Client: The target is a bacterial transcriptional regulator of the MerR family. Its site spans helical surfaces and the loops near its N-terminus, and the binder is a nanobody.

Target sequence: MTMPAKDEPFYQISQVSKLLGITSDRLRTYEEEGLIKPYRARHSKDGKRLFSQEEIEWLEIIRELIKLGVTIPVIRVFLSCKLKSGKAFLRAKDGDILKLIEKLYLHPVYRKLIS

Starting nanobody: QVQLVESGGGPVEAGGSLRLSCAASGRTSDIKSMAWFRQAPGKEREFLSVLNLDVGYMSIADSVKGRFTMSRDPAKITVYLQMNGLKPEDTAVYYCAASNTNRLRLLRLPSGYDDWGQGTQVTVSS

Predicted starting complex, target first:
Amino acid sequence: MTMPAKDEPFYQISQVSKLLGITSDRLRTYEEEGLIKPYRARHSKDGKRLFSQEEIEWLEIIRELIKLGVTIPVIRVFLSCKLKSGKAFLRAKDGDILKLIEKLYLHPVYRKLIS
Amino acid sequence: QVQLVESGGGPVEAGGSLRLSCAASGRTSDIKSMAWFRQAPGKEREFLSVLNLDVGYMSIADSVKGRFTMSRDPAKITVYLQMNGLKPEDTAVYYCAASNTNRLRLLRLPSGYDDWGQGTQVTVSS
Repeated sequence: MTMPAKDEPFYQISQVSKLLGITSDRLRTYEEEGLIKPYRARHSKDGKRLFSQEEIEWLEIIRELIKLGVTIPVIRVFLSCKLKSGKAFLRAKDGDILKLIEKLYLHPVYRKLIS
Repeated sequence: QVQLVESGGGPVEAGGSLRLSCAASGRTSDIKSMAWFRQAPGKEREFLSVLNLDVGYMSIADSVKGRFTMSRDPAKITVYLQMNGLKPEDTAVYYCAASNTNRLRLLRLPSGYDDWGQGTQVTVSS
């Protein structure tokens, strides 16, 4: 079995749904909300969404934030704000939320989204 | 019921390589994922790698990326862990585990696995 490169679009939405335990409809919502932009098969405007391993990892982080009660609009605000030049007033004294947001800022998918 | 048998461990010099094998037998048709963990003395079991056989998805822990590679035998339920550039801190008992779930969050934790091998010792000397 030859595994794709980590940034290579390969997995279909149904496979991502199985891996993450997130319905395909909810994954489509994440795309509509600007949290991810998967590759589309070239020969069709409605071509199949293909996700890379990096994107699956990214979606895992998004899933964890949602499980902690962070809403999609709040995630979008965090991702669109460069609140500080790395020195954020968001350095709460505790919180799994802060750690997860820091992982998003450092993630390769984040750089693609803000470019 | 699934039986998992690891092999390929042993002593090795720093910088060296080992290839671990894990053969599954018994009720293997229910296996959806197989994984490697390790446990150093006094530490908790550490996730290293998982292969989701159903989806064909492999994930490897950041701590060993670039040095360790997981693979499978296409003909049977056997997985391998190729370990290169071994360091003394890689010394541990290495475990193979199997699960009937596709859920990655569960598969990163030892509690996500129903069946475990007995483990194989890897000892890296300087």

Consultant: Every structure and outcome here is computed, and none is measured. Numbering runs sequentially along each chain, not by an antibody scheme. Each step is compared with the parent, the best design so far. Mutations are always in the nanobody, and the residues they contact belong to the target.

Client: The first step is N to W at position 102 and L to I at position 104, both in CDR3. N102 rests on the target's K18. L104 lies against L19 and E60, with a backbone hydrogen bond to L19.

Consultant: Predicted binding is sharply reduced, so the parent stays. The variant has no reliable placement, leaving no contacts to explain the loss.

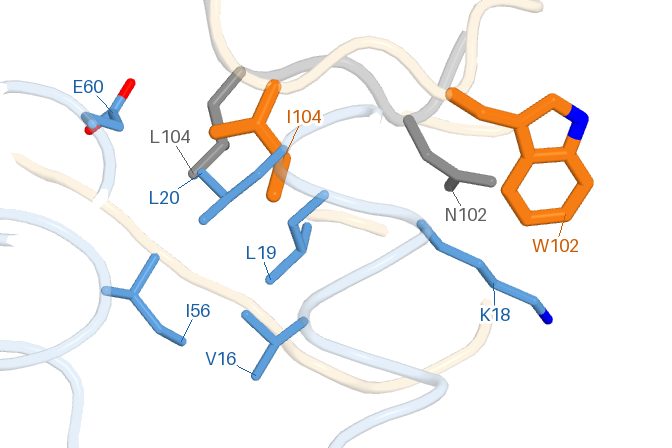
N to W at position 102 and L to I at position 104, overlaid on the parent's pose near target K18, L19 and E60, with old side chains gray, new ones orange and target residues blue. Here and below, any dashes link polar atoms that lie close in one sampled model; the discussion ignores those that don't recur across predictions.

Client: What about N to W at position 102 with V to I at position 55? V55, in CDR2, touches the target's Y11, Q15 and L19.

Consultant: A large predicted gain makes this the parent. W102 spreads across Q15, K18 and L19, while I55 keeps Y11 and Q15. The broad ring plausibly buries more surface, though neither mutation is isolated. The gain comes despite nanobody N52 leaving L19, D54 losing its salt bridge to K18, and G56 losing its backbone hydrogen bond to Y11.

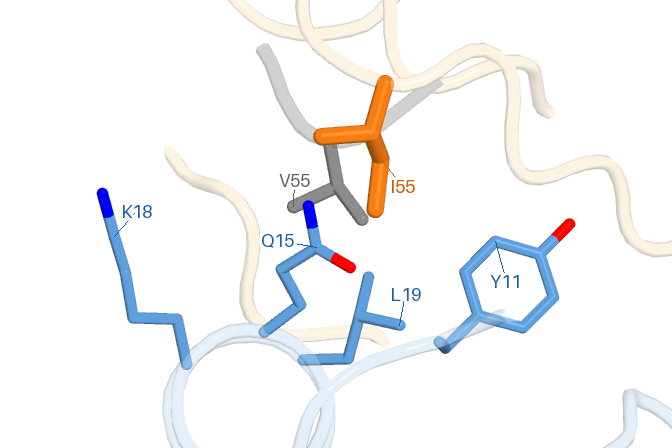
V to I at position 55, with target Y11, Q15, K18 and L19.

Client: Next come G to L at position 56, Y to L at position 57 and R to D at position 108. G56 grazes the target's M3, Y57 contacts Y11, L19, Q53 and I56, and R108 forms a salt bridge with E60.

Consultant: The predicted effect is strongly negative, with no dependable pose. Losing the ring may hurt, as may putting an acid opposite E60.

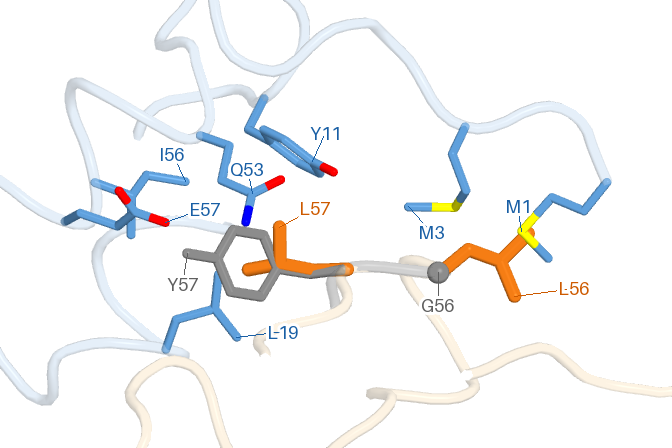
G to L at position 56 and Y to L at position 57, overlaid on the parent's pose near target M3, Y11 and L19.

Client: And Y to D at position 57 with L to F at position 104? Both old residues touch the target's L19.

Consultant: That underperforms badly in silico, and its placement is uncertain. Aspartate probably suits this largely nonpolar patch poorly, and phenylalanine may crowd it.

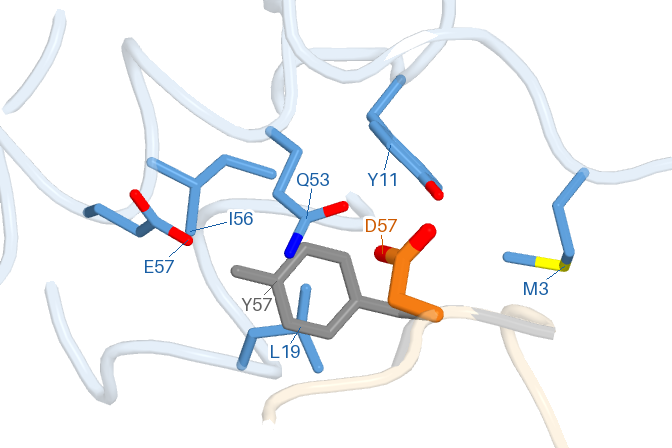
Y to D at position 57, overlaid on the parent's pose near target Y11, L19 and I56.

Client: Take G to S at position 56, Y to L at position 57 and W to F at position 102. These positions lie by the target's M3, Y11 and K18, respectively.

Consultant: The predicted loss is large, and no trustworthy complex emerges. Shrinking two aromatic side chains may leave too little covering L19.

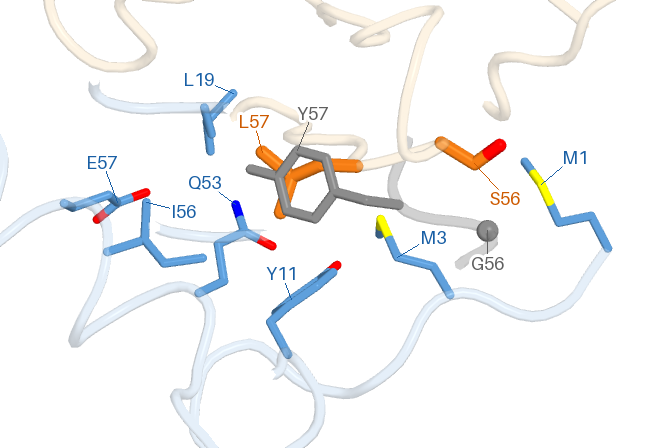
G to S at position 56 and Y to L at position 57, with target M3, Y11 and L19.

Client: How about G to L at position 56, Y to W at position 57 and R to L at position 103? G56 skims the target's M3, Y57 covers the patch around Y11, and R103 rests on G21.

Consultant: Predicted binding is improved, and all three carry forward. L56 nestles against M1, M3 and F10 and regains the backbone bond to Y11. W57 keeps the tyrosine's partners, while L103 only brushes K18 through G21. Added nonpolar packing may outweigh a cost at nanobody R105, which loses a salt bridge to E64 and packing on K67, and nears the like-charged R63.

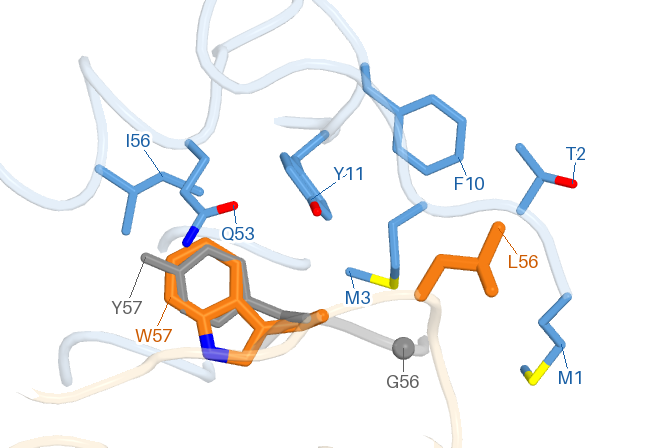
G to L at position 56 and Y to W at position 57, with target M1, M3, F10 and Y11.

Client: Now I to F at position 55 and L to K at position 56. I55 touches the target's Y11 and Q15, and L56 sits among M1, M3 and F10.

Consultant: Predicted binding is greatly reduced, without a credible pose. A charge among those greasy residues could be costly, or the ring may not fit.

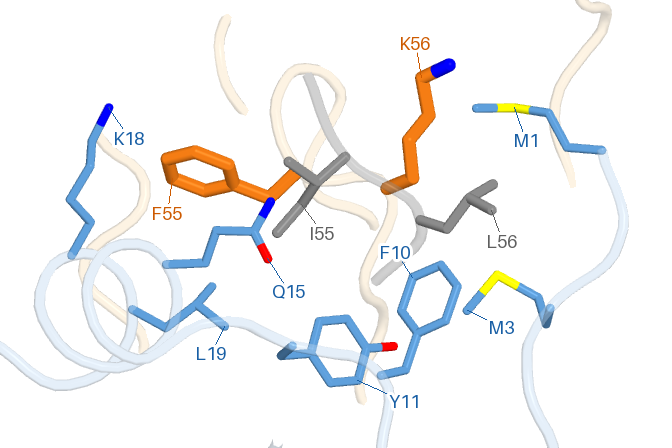
I to F at position 55 and L to K at position 56, overlaid on the parent's pose near target M3, F10 and Y11.

Client: Consider L to W at position 56, L to V at position 103 and L to W at position 104. These leucines meet the target's F10, G21 (lightly) and L19, respectively.

Consultant: The variant falls far below the parent in silico and has no settled position. Two tryptophans may be too bulky for spaces that accept leucine.

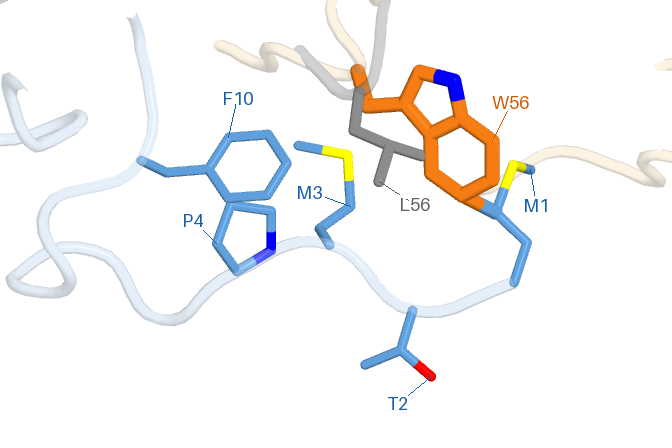
L to W at position 56, with target M1, M3 and F10.

Client: What of S to A at position 59, L to F at position 104 and R to G at position 108? S59 grazes the target's Q53, while L104 and R108 both meet E60.

Consultant: A heavy predicted loss follows, with the pose unresolved. Glycine cannot form the salt bridge, and a ring at 104 is again suspect.

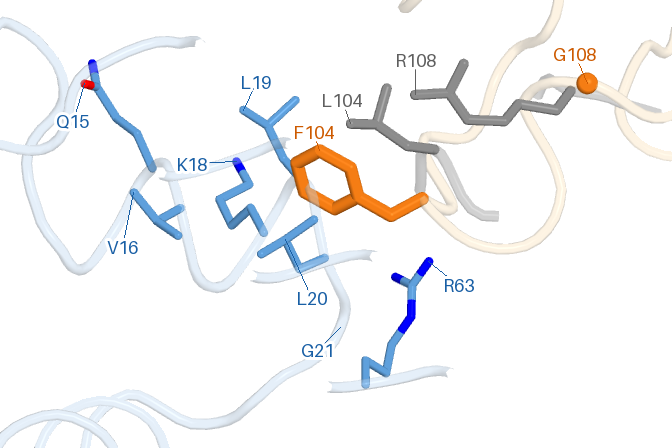
L to F at position 104 and R to G at position 108, overlaid on the parent's pose near target L19, L20 and R63.

Client: Then W to R at position 57, L to V at position 103 and R to L at position 105? W57 lies on the target's Y11, L19, Q53 and I56, L103 brushes G21, and R105 is near R63 and K67.

Consultant: The predicted effect is strongly negative, with no convincing placement. Any relief of repulsion at 105 may be outweighed by losing the ring at 57.

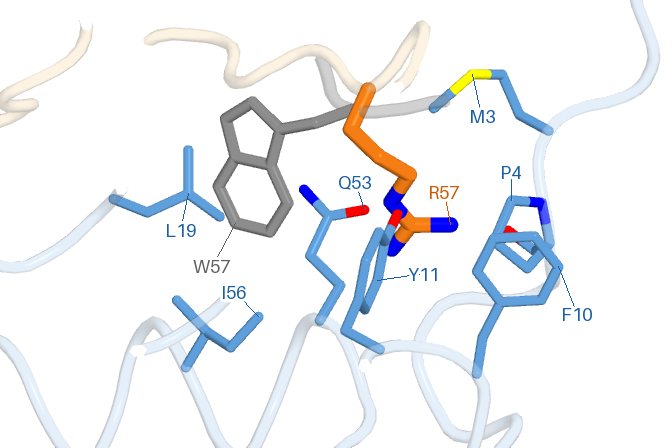
W to R at position 57, overlaid on the parent's pose near target Y11, L19 and I56.

Client: Suppose W to V at position 57, from that same Y11 patch, accompanies L to V at position 103 and R to L at position 105.

Consultant: It also underperforms severely in silico, with no reliable pose. Arginine's charge therefore seems not to be the whole explanation. Valine may be too small at 57, or the shared mutations may be responsible.

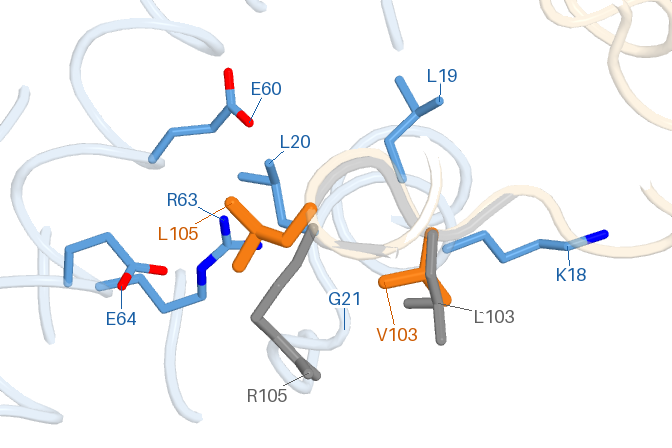
L to V at position 103 and R to L at position 105, overlaid on the parent's pose near target G21, R63 and E64.

Client: Next are W to Y at position 57, W to N at position 102 and L to R at position 103. The tryptophans flank the target's L19, and L103 skims G21.

Consultant: Predicted binding is much reduced. Y57 keeps the same partners and R103 rests on G21, but N102 scarcely reaches K18 and L19. Nanobody L56 also leaves F10. Contacts regained elsewhere, including R105's salt bridge to E64, apparently cannot compensate.

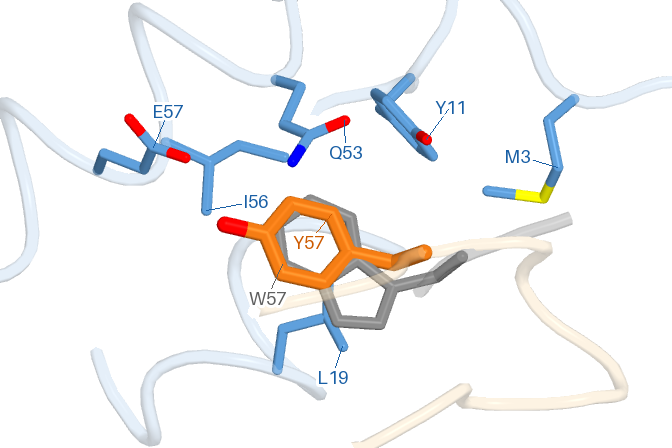
W to Y at position 57, with target Y11, L19, Q53 and I56.

Client: And L to G at position 56, W to Y at position 57 and W to N at position 102? The old residues cover the target's F10, Y11 and Q15, respectively.

Consultant: The predicted loss is large. G56 retains the backbone bond to Y11 but has no side chain to pack, and N102 rests only on K18. Y57 keeps its partners, so lost coverage at 56 and 102 seems the likelier cause.

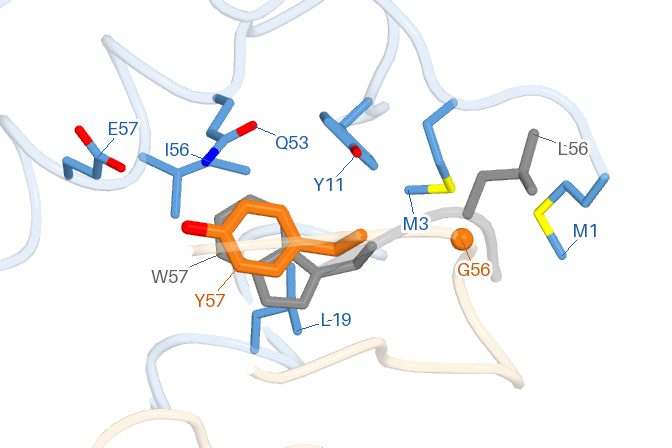
L to G at position 56 and W to Y at position 57, with target M1, M3 and Y11.

Client: Take L to S at position 103, L to S at position 104 and R to H at position 105. The old residues run past the target's G21, L19 and R63.

Consultant: The predicted effect is very negative, leaving no dependable complex. Serine at 104 probably offers L19 too little nonpolar surface.

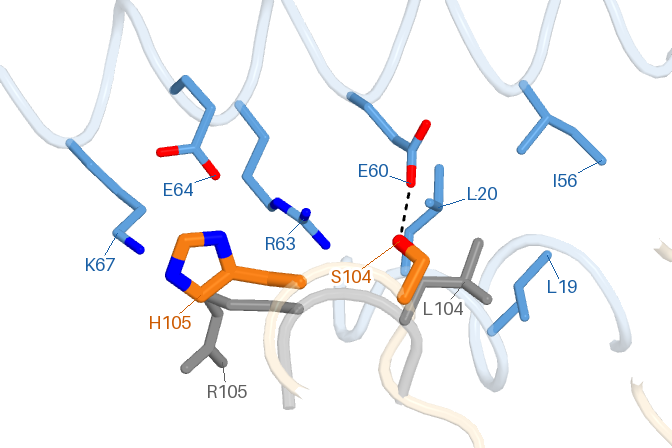
L to S at position 104 and R to H at position 105, with target L19, E60 and R63.

Client: What about S to W at position 59, L to P at position 104 and R to H at position 108? S59 skims the target's Q53, L104 bonds to L19's backbone, and R108 pairs with E60.

Consultant: Predicted binding is steeply reduced, and the pose is uncertain. Proline lacks a backbone NH and may distort the loop, while histidine is a shorter, mostly neutral partner for E60.

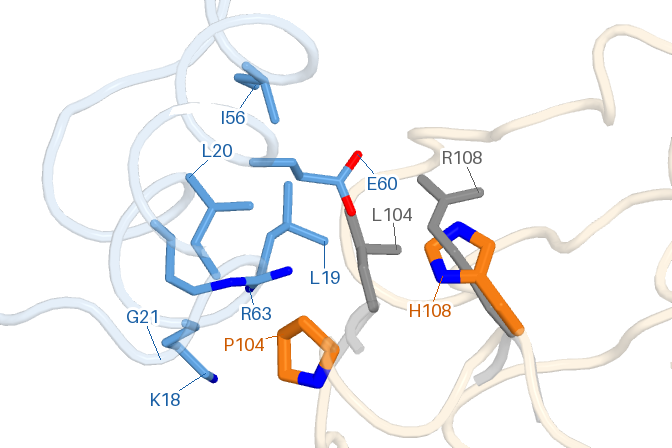
L to P at position 104 and R to H at position 108, overlaid on the parent's pose near target L19 and E60.

Client: Now W to F at position 57, on the target's Y11 patch, and M to Q at position 58, whose backbone bonds to Q53.

Consultant: Predicted binding is essentially unchanged, so the parent stays. F57 keeps all four partners, suggesting that a smaller ring can serve. Q58 preserves the backbone bond and picks up M3 as nanobody L56 loses it.

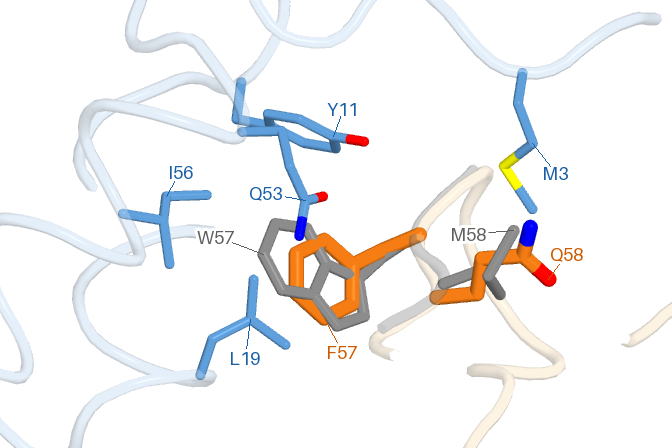
W to F at position 57 and M to Q at position 58, with target M3, Y11 and Q53.

Client: And I to L at position 55, beside the target's Y11 and Q15, with R to S at position 108, opposite E60?

Consultant: It underperforms by a wide margin in silico, with no credible placement. The missing salt bridge is a plausible cause, though altered branching at 55 could matter too.

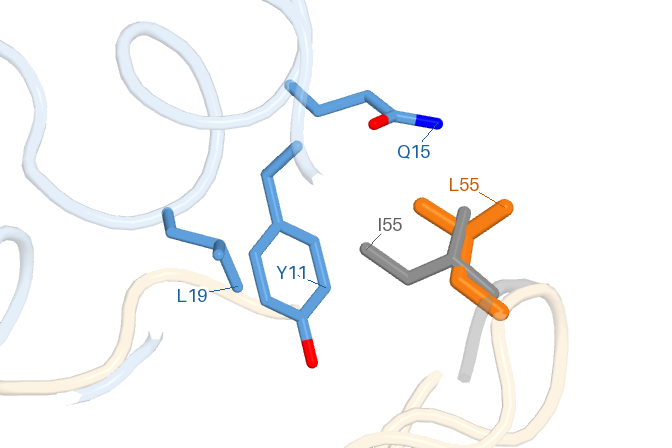
I to L at position 55, overlaid on the parent's pose near target Y11, Q15 and L19.

Client: Consider S to L at position 59 and L to I at position 104. S59 grazes the target's Q53, and L104 lies against L19 and E60.

Consultant: The predicted effect is positive, and both are kept. I104 preserves the packing and backbone bond, while L59 lightly touches Q53 and E57. Nanobody W57 trades packing on Q53 and I56 for a hydrogen bond to Q53, which may help. Isoleucine at 104 also featured in the first step's loss, so its effect seems to depend on context.

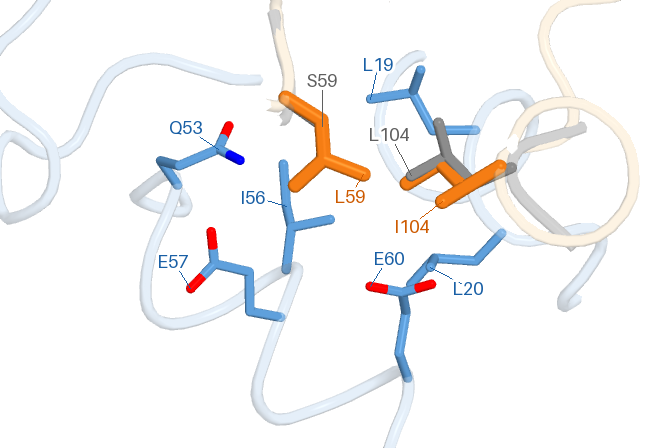
S to L at position 59 and L to I at position 104, with target L19, Q53, E57 and E60.

Client: Which design comes out best overall?

Consultant: This last one, which far outperforms the start in silico and has a confidently predicted interface.

Final nanobody: QVQLVESGGGPVEAGGSLRLSCAASGRTSDIKSMAWFRQAPGKEREFLSVLNLDILWMLIADSVKGRFTMSRDPAKITVYLQMNGLKPEDTAVYYCAASNTWLIRLLRLPSGYDDWGQGTQVTVSS

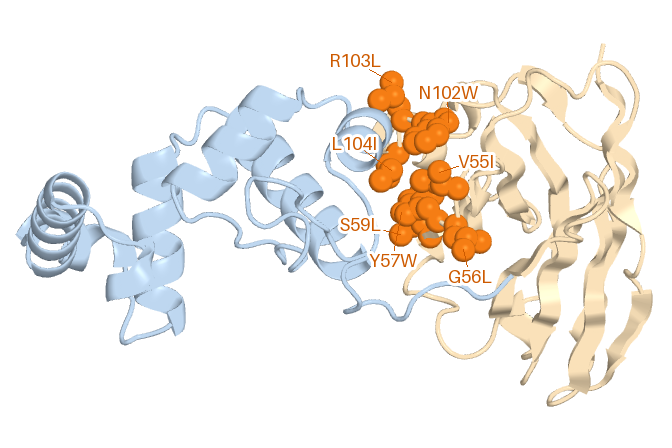
The final complex, with the target pale blue, the nanobody pale orange and side chains that differ from the start as orange spheres.

Client: What does this target want from a binder?

Consultant: The predictions favor nonpolar coverage around the target's Y11 and L19, though mutations come in groups, so individual roles are inferred. In CDR2, they favor isoleucine at 55, leucine at 56 against M1, M3 and F10, and an aromatic ring at 57. In CDR3, they favor tryptophan at 102 across Q15, K18 and L19, leucine or isoleucine at 104 with its backbone bond to L19, and arginine at 108 facing E60. The leucines at 59 and 103 make only light contact.

They disfavor lysine or tryptophan at 56, nonaromatic residues at 57, a smaller residue at 102, and rings, serine or proline at 104. Every step replacing R108 brings a large predicted loss, so that salt bridge looks worth keeping.